Minibinder variants against a bacterial DUF904 domain-containing protein

The target is a bacterial DUF904 domain-containing protein, possibly a single domain of it. Its site is a long helical surface where aliphatic side chains run between acidic and basic ones. The binder is a 94-residue minibinder that lays two helices along this surface.

Target sequence: MTADELASVTLEHLRHIRGRVDQIADDVGELKLRMSNVEAGITRIRRDVLQADETDIRQQIMLDKLAARVERIERRLELSDPPH

Starting binder sequence: SLPPDGKLSKKERKARKKRKRKIVAKILKQIKEVSEIADKIQKYKAKAKKLSKKDDKKSDAELAATLLLIIKLLAQFAKKLGQVLSSLAALAAV

Folding the sequences together gives this model.
């Protein structure tokens, strides 16, 4: 196979992948918004930490919820990866 | 998890609060990095769209490089999300 033929086949495969990459990239904007909600929760925890440790149980519950949100975002990105 | 502050010395409460503040700052920095990677992905997606409208060999090669960069950025985005999760777990353990 010549260098030109290899480049053409490679470029053809990348053109098929482009449509799938565009779909996943479109979803990144929504995932960024969901991460902003996590940021808001962490900012509240920062405020609570400055006050007192007496709220540790509440902070533990919120951290568990935030971790679950991040895990769902991570799984959604993995499911959006293009198939082979 | 640790007991309520009423059972810790003042020095121990101060040290625990300092550790919590450090991890919170780290998480906020990591979330900012996630947002920056997302912005780069959108930027290169727009570039790839412009390149796909051209029909010449040089534009096709640049398009291929741009798509590969986007794929690499998507992997970095996922990795950074995992780091946020690890940091959240670390904060919960304090």
């Amino acid at each position: 196979m010549t260098a030109d033929e290899l480049a053409s086949v490679t470029l053809e495969h990348l053109r098929h992948i482009r449509g799938r990459v565009d779909q996943i990239a479109d979803d990144v904007g929504e995932l960024k918004l969901r991460m902003s909600n996590v940021e808001a929760g962490i900012t509240r925890i920062r405020r609570d930490v400055l006050q007192a440790d007496e709220t540790d149980i509440r902070q533990q519950i919120m951290l568990d919820k935030l971790a679950a949100r991040v895990e769902r975002i991570e799984r959604r990105l993995e499911l959006s990866d293009p198939p082979h | 998890s640790l007991p309520p502050d009423g059972k810790l010395s003042k020095k121990e409460r101060k040290a625990r609060k300092k550790r919590k503040r450090k991890i919170v700052a780290k998480i906020l920095k990591q979330i900012k990095e996630v947002s920056e990677i997302a912005d780069k992905i959108q930027k290169y997606k727009a570039k790839a769209k412009k390149l796909s409208k051209k029909d010449d060999k040089k534009s096709d090669a640049e398009l291929a490089a741009t798509l590969l960069l986007i794929i690499k950025l998507l992997a970095q985005f996922a990795k950074k999300l995992g780091q946020v999760l690890s940091s959240l777990a670390a904060l919960a353990a304090v």

All structures and binding effects here are computed predictions, and none has been measured. Each mutant is made from and compared with the current lead, initially the starting binder.

The L74Y mutant is predicted to lose affinity for the target. Binder L74, on helix 2, rests against target I24. The tyrosine mutant cannot be placed reliably, so its contacts are unknown, but a bulky ring with a hydroxyl may fit this aliphatic patch poorly. L74 stays.

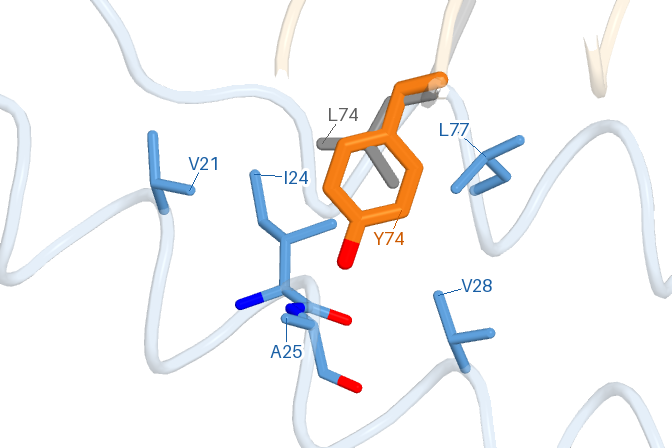
L74Y overlaid on the earlier pose, with the old side chain gray, the new one orange and target V21, I24, A25, V28 and L77 blue. Each close-up shows one of several predicted models, with close polar atoms joined by dashes; the text goes by what most predictions agree on, which may be fewer bonds.

After L74I, the binder is expected to hold the target far more tightly than the current lead does. Isoleucine meets target I24 just as leucine does, while binder V84 gains target M35 and binder L88 loses target A67. These contacts hardly explain so large an effect, though branching nearer the backbone may fit the patch better. This mutant becomes the current lead.

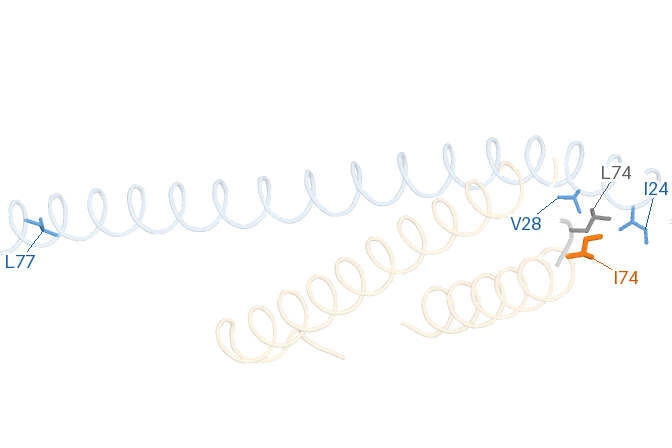
L74I beside target I24, V28 and L77.

Following L63M, the modelled complex is about equally stable. On helix 2, leucine only grazes target L14 and R18, whereas the longer methionine settles against both. The closer contact brings no clear benefit, and L63 stays.

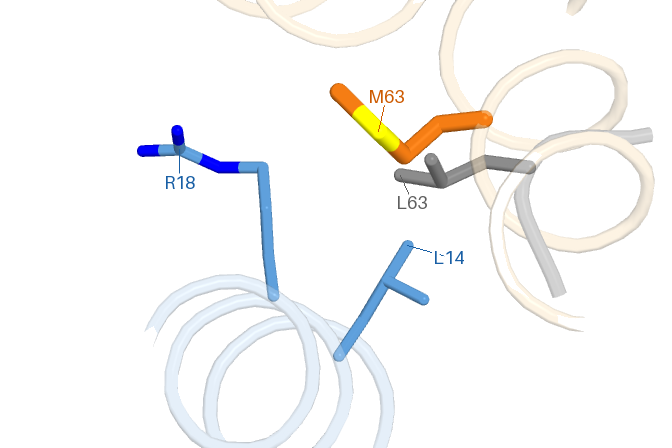
L63M beside target L14 and R18.

R21D on the binder sends predicted binding down against the current lead. The helix 1 arginine leans on target V49; aspartate finds no lasting partner, and binder L28 loses target R46. A short acidic side chain probably lacks the reach and may be repelled by target D53 and D56. R21 is retained.

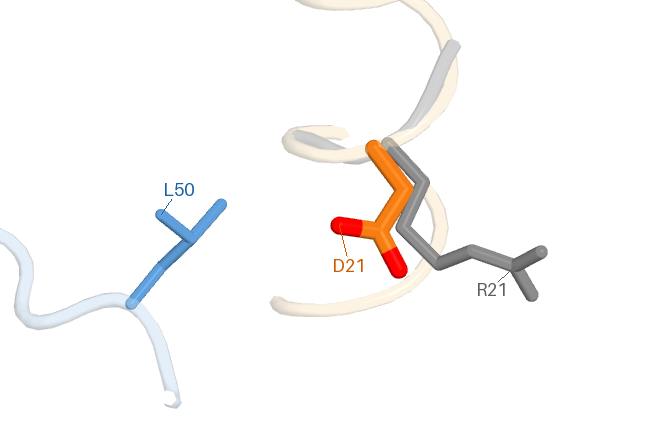
R21D near target L50, with the old binder overlaid on the new pose.

If we introduce S35K, we expect tighter binding. Serine on helix 1 scarcely reaches target K32. Lysine lies along that residue, hydrogen bonds to target S36 and forms a salt bridge with target E39, suggesting that both its length and its charge help. Elsewhere, binder L85 gains target V70 and binder V84 loses target M35. S35K joins L74I in the current lead.

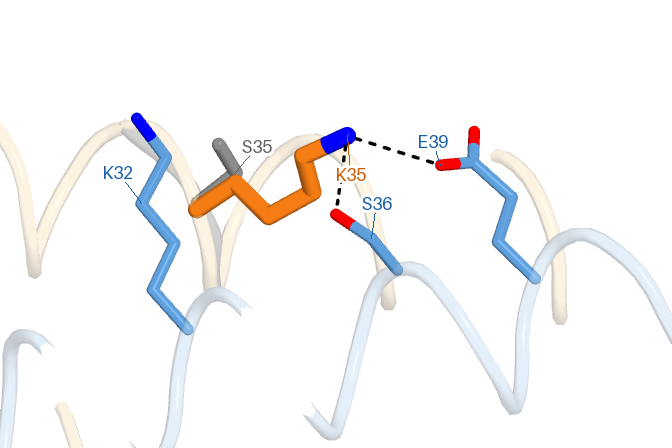
S35K with target K32, S36 and E39, the old binder superposed on the new pose.

The S86A mutant is predicted to keep roughly the affinity of the current lead. Neither side chain at this helix 2 position engages the target consistently. Binder R21 picks up target V49, while binder V84 and L88 leave target V70 and binder A92 leaves target L63. The substitution is not kept.

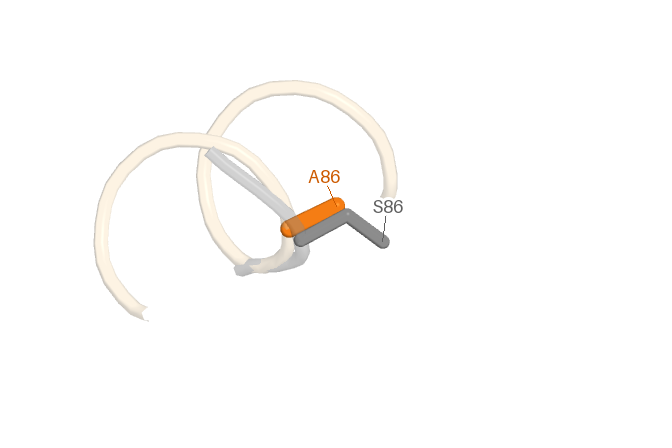
S86A with the old binder overlaid on the new pose and no target residue close enough to draw.

After A38V, the modelled binder holds on far more loosely than the current lead. The helix 1 alanine sits against target K32. No dependable pose emerges for the mutant, so crowding by the branched valine is only an inference. A38 stays.

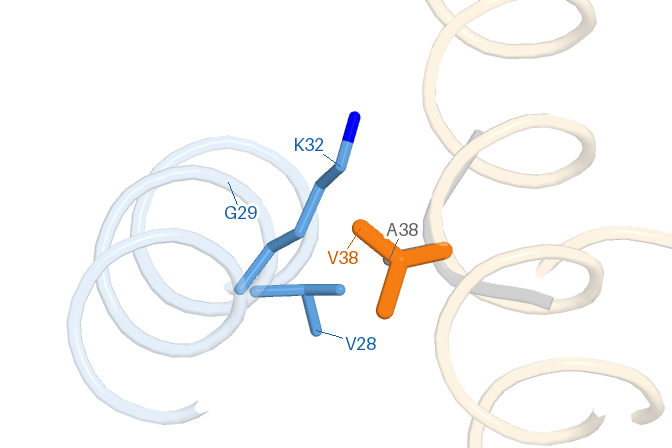
A38V overlaid on the earlier pose, near target V28, G29 and K32.

Following L28Q, the complex is predicted to be far less stable. Leucine on helix 1 makes a hydrophobic contact with target I42. The mutant's placement is uncertain, but a polar amide would plausibly be costly to bury there. L28 is retained.

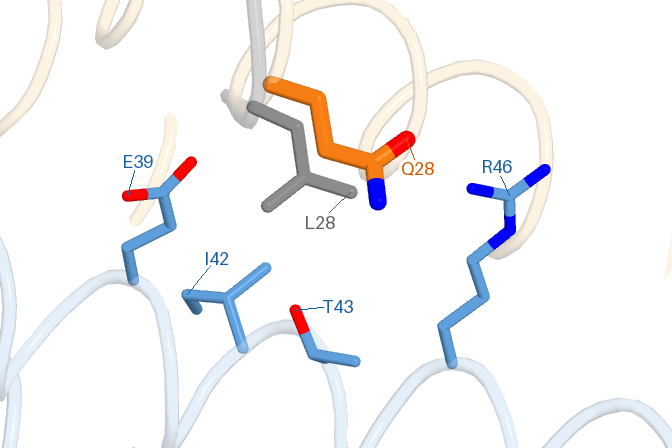
L28Q superposed on the earlier pose, with target E39, I42, T43 and R46.

D60T on the binder moves computed binding up against the current lead. Aspartate on helix 2 only brushes target L11 and L14, while threonine nestles against L11. A neutral side chain with a methyl group likely suits these leucines better than a carboxylate.

Distant contacts also shift and may contribute. Binder K10 gains a hydrogen bond to target Q60, and binder K45 meets target D22. Binder K17 replaces R16 and K20 as the salt bridge partner of target D56, and K20 loses its hydrogen bond to target Q59. D60T is carried forward.

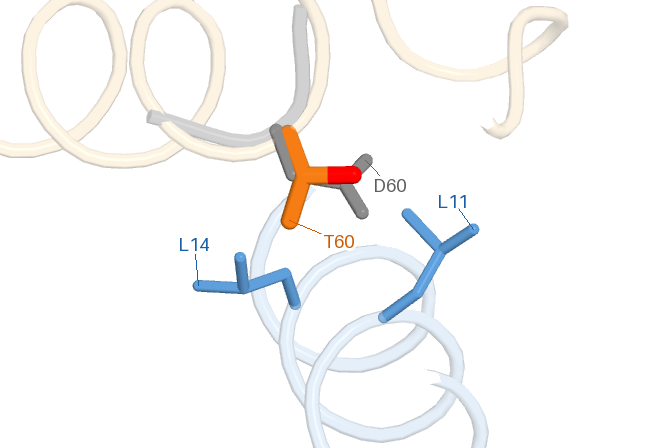
D60T beside target L11 and L14, with the old binder overlaid on the new pose.

If we introduce K49Y, predicted binding holds steady. Lysine and tyrosine at this helix 1 position both just skim target R18, so the ring apparently finds little to grip. K49 stays.

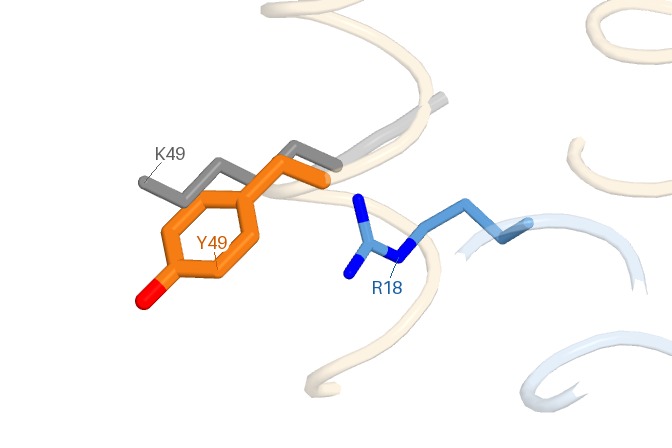
K49Y near target R18.

The K10L mutant is expected to have about the affinity of the current lead. Leucine gives up the helix 1 lysine's hydrogen bond to target Q60 and makes no persistent contact. Gains elsewhere may compensate: binder L28 meets target E39, binder L88 meets target V38, and binder K45 forms a salt bridge with target D22. K10 is retained.

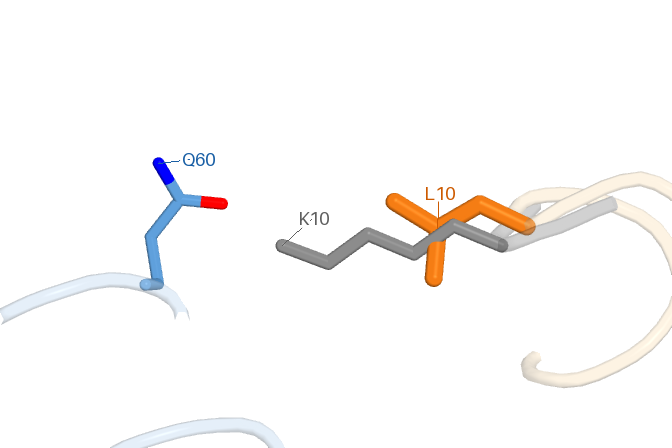
K10L near target Q60.

After I31K, the binder is predicted to grip the target far more loosely than the current lead does. The helix 1 isoleucine fits against target M35, V38 and E39. The mutant has no trustworthy pose, but placing a charge in this largely hydrophobic patch probably costs more than any pairing with E39 could repay. I31 stays.

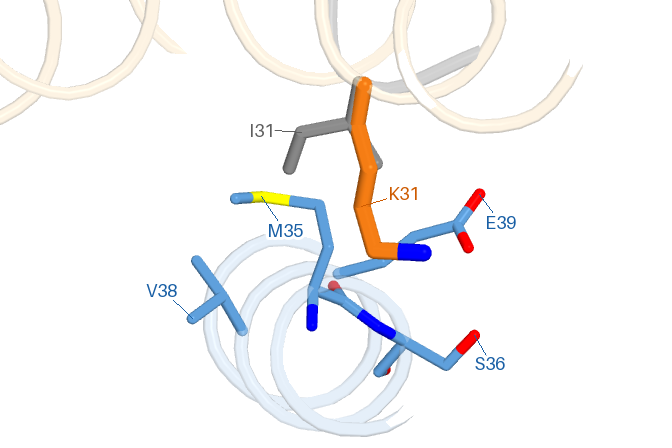
I31K overlaid on the earlier pose, among target M35, S36, V38 and E39.

Following K17I, the computed complex is about as stable as before. This helix 1 position trades a salt bridge with target D56 for packing against target A52 and D53, and binder S52 gains a hydrogen bond to target R18. The exchange appears even, and K17 is kept.

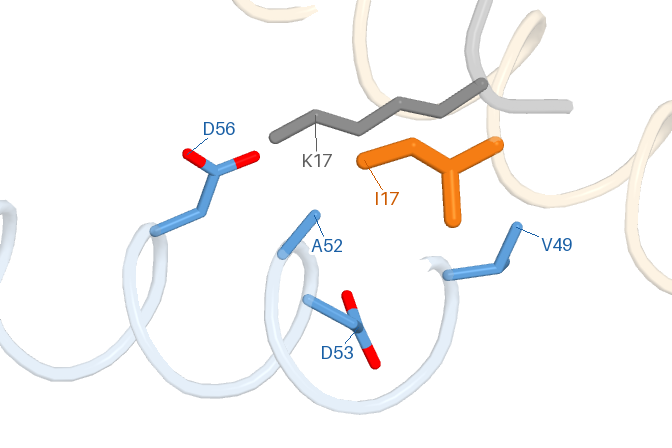
K17I with target V49, A52, D53 and D56.

Q42M on the binder leaves predicted binding flat. Glutamine on helix 1 hydrogen bonds to the backbone of target A25, whereas methionine lies against target A25 and V28. Binder L28, K49 and L88 also gain target E39, R18 and V38, respectively. The added packing may only offset the lost bond, and Q42 stays.

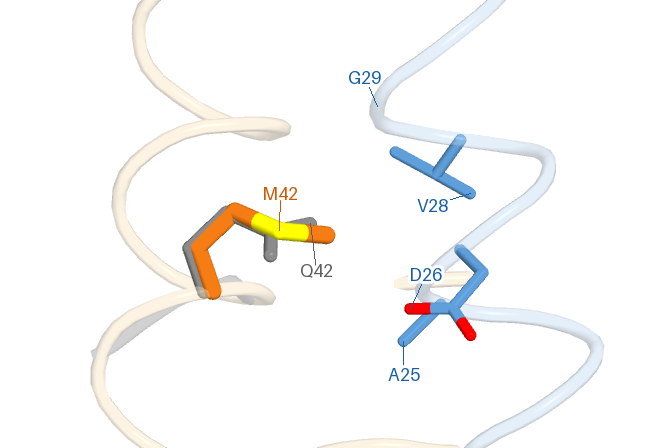
Q42M beside target A25, D26, V28 and G29.

If we introduce L2F, we expect little change in binding. Neither residue in this N-terminal loop keeps contact with the target. Binder S52 gains a hydrogen bond to target R18 as binder K10 loses its bond to target Q60. The current lead is unchanged.

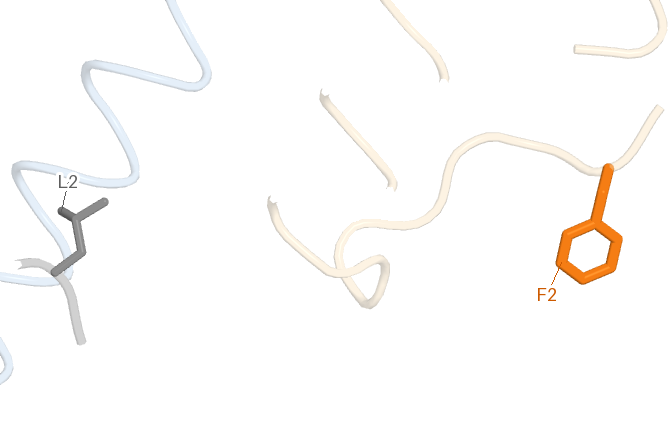
L2F with the old binder superposed on the new pose and no target residue near enough to draw.

The L2P mutant is predicted to roughly match the current lead in affinity. Leucine has no stable partner and proline only grazes target Q60, suggesting that this loop position contributes little. L2 stays.

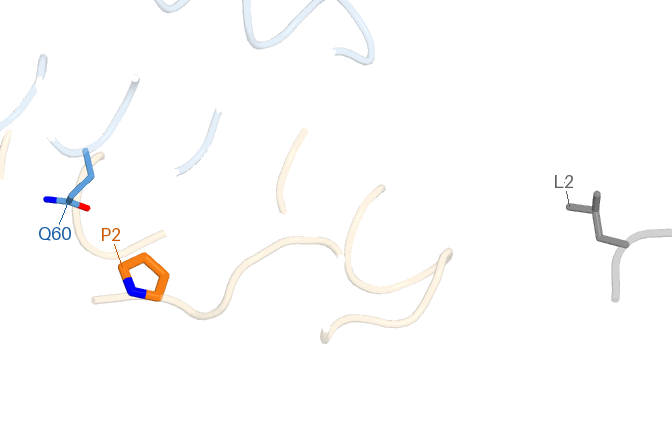
L2P near target Q60, with the old binder overlaid on the new pose.

After K54Y, the modelled binder holds on about as tightly as the current lead. Either residue at this loop position makes a backbone hydrogen bond with target R15, which may explain the tolerance. Binder K49 gains target R18, and binder K10 loses its bond to target Q60. K54 is retained.

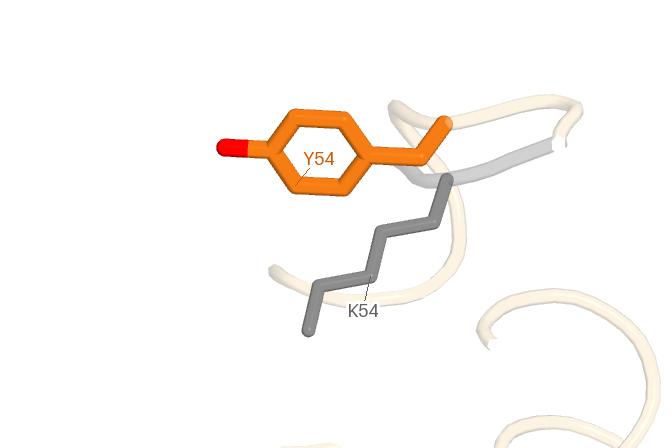
K54Y, with no target residue close enough to draw.

Following A48W, the complex is predicted to be less stable. Both alanine and tryptophan on helix 1 contact target R18. However, binder K45 loses its packing against target D22, and binder S52 and K54 lose their backbone hydrogen bonds with target R15. The large ring may wedge this end apart, outweighing new contacts of binder L28 and L88 with target E39 and V38, respectively. A48 stays.

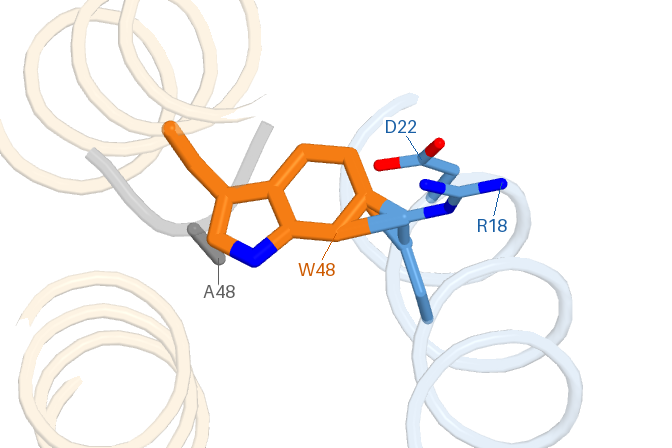
A48W beside target R18 and D22.

I41V on the binder leaves computed binding about level with the current lead. Valine on helix 1 preserves isoleucine's contacts with target A25 and V28, so the extra carbon seems dispensable. The substitution is not carried forward.

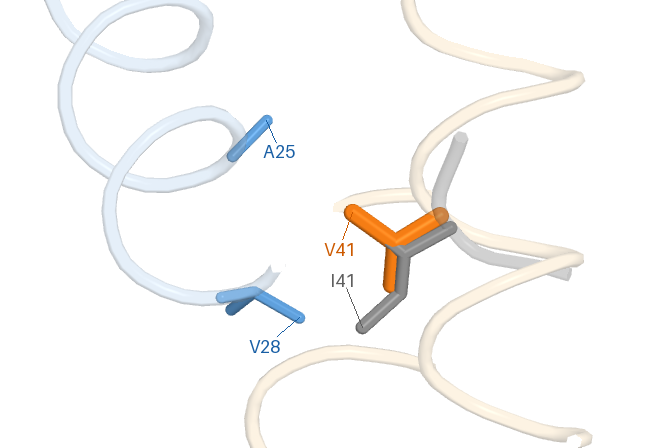
I41V beside target A25 and V28.

The best design overall is S35K+D60T+L74I. It is predicted to bind far better than the start, and its interface is modelled with confidence.

Final binder sequence: SLPPDGKLSKKERKARKKRKRKIVAKILKQIKEVKEIADKIQKYKAKAKKLSKKDDKKSTAELAATLLLIIKLIAQFAKKLGQVLSSLAALAAV

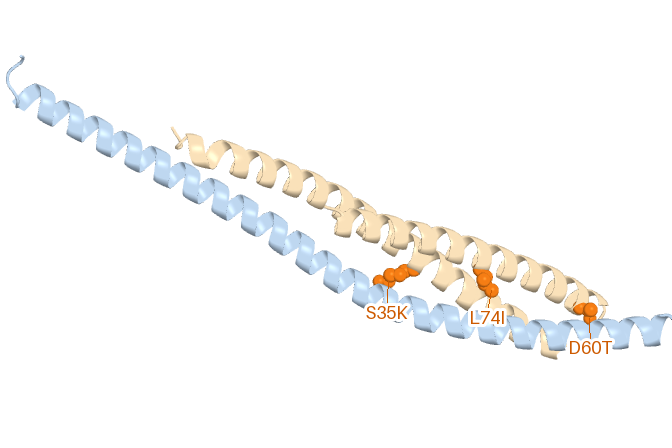
The whole final complex, with the target pale blue, the binder pale orange and the side chains that differ from the start as orange spheres.

The predictions favor a closely fitted aliphatic core: binder L28 against target I42, binder I31 against target M35 and V38, and isoleucine ahead of leucine or tyrosine at binder 74, against target I24. Around it, they favor lysine at binder 35 to reach target S36 and E39, arginine at binder 21, which pairs with target D53 in the final model, and neutral threonine at binder 60 beside target L11. Small alanines are preferred at binder 38 and 48, facing target K32 and R18.

Binder positions 2, 10, 17, 41, 42, 49, 54, 63 and 86 tolerate the substitutions tried without clear predicted gain. The predictions argue against polar or charged side chains at binder 28 and 31, aspartate at 21 and 60, and added bulk at 38, 48 and 74.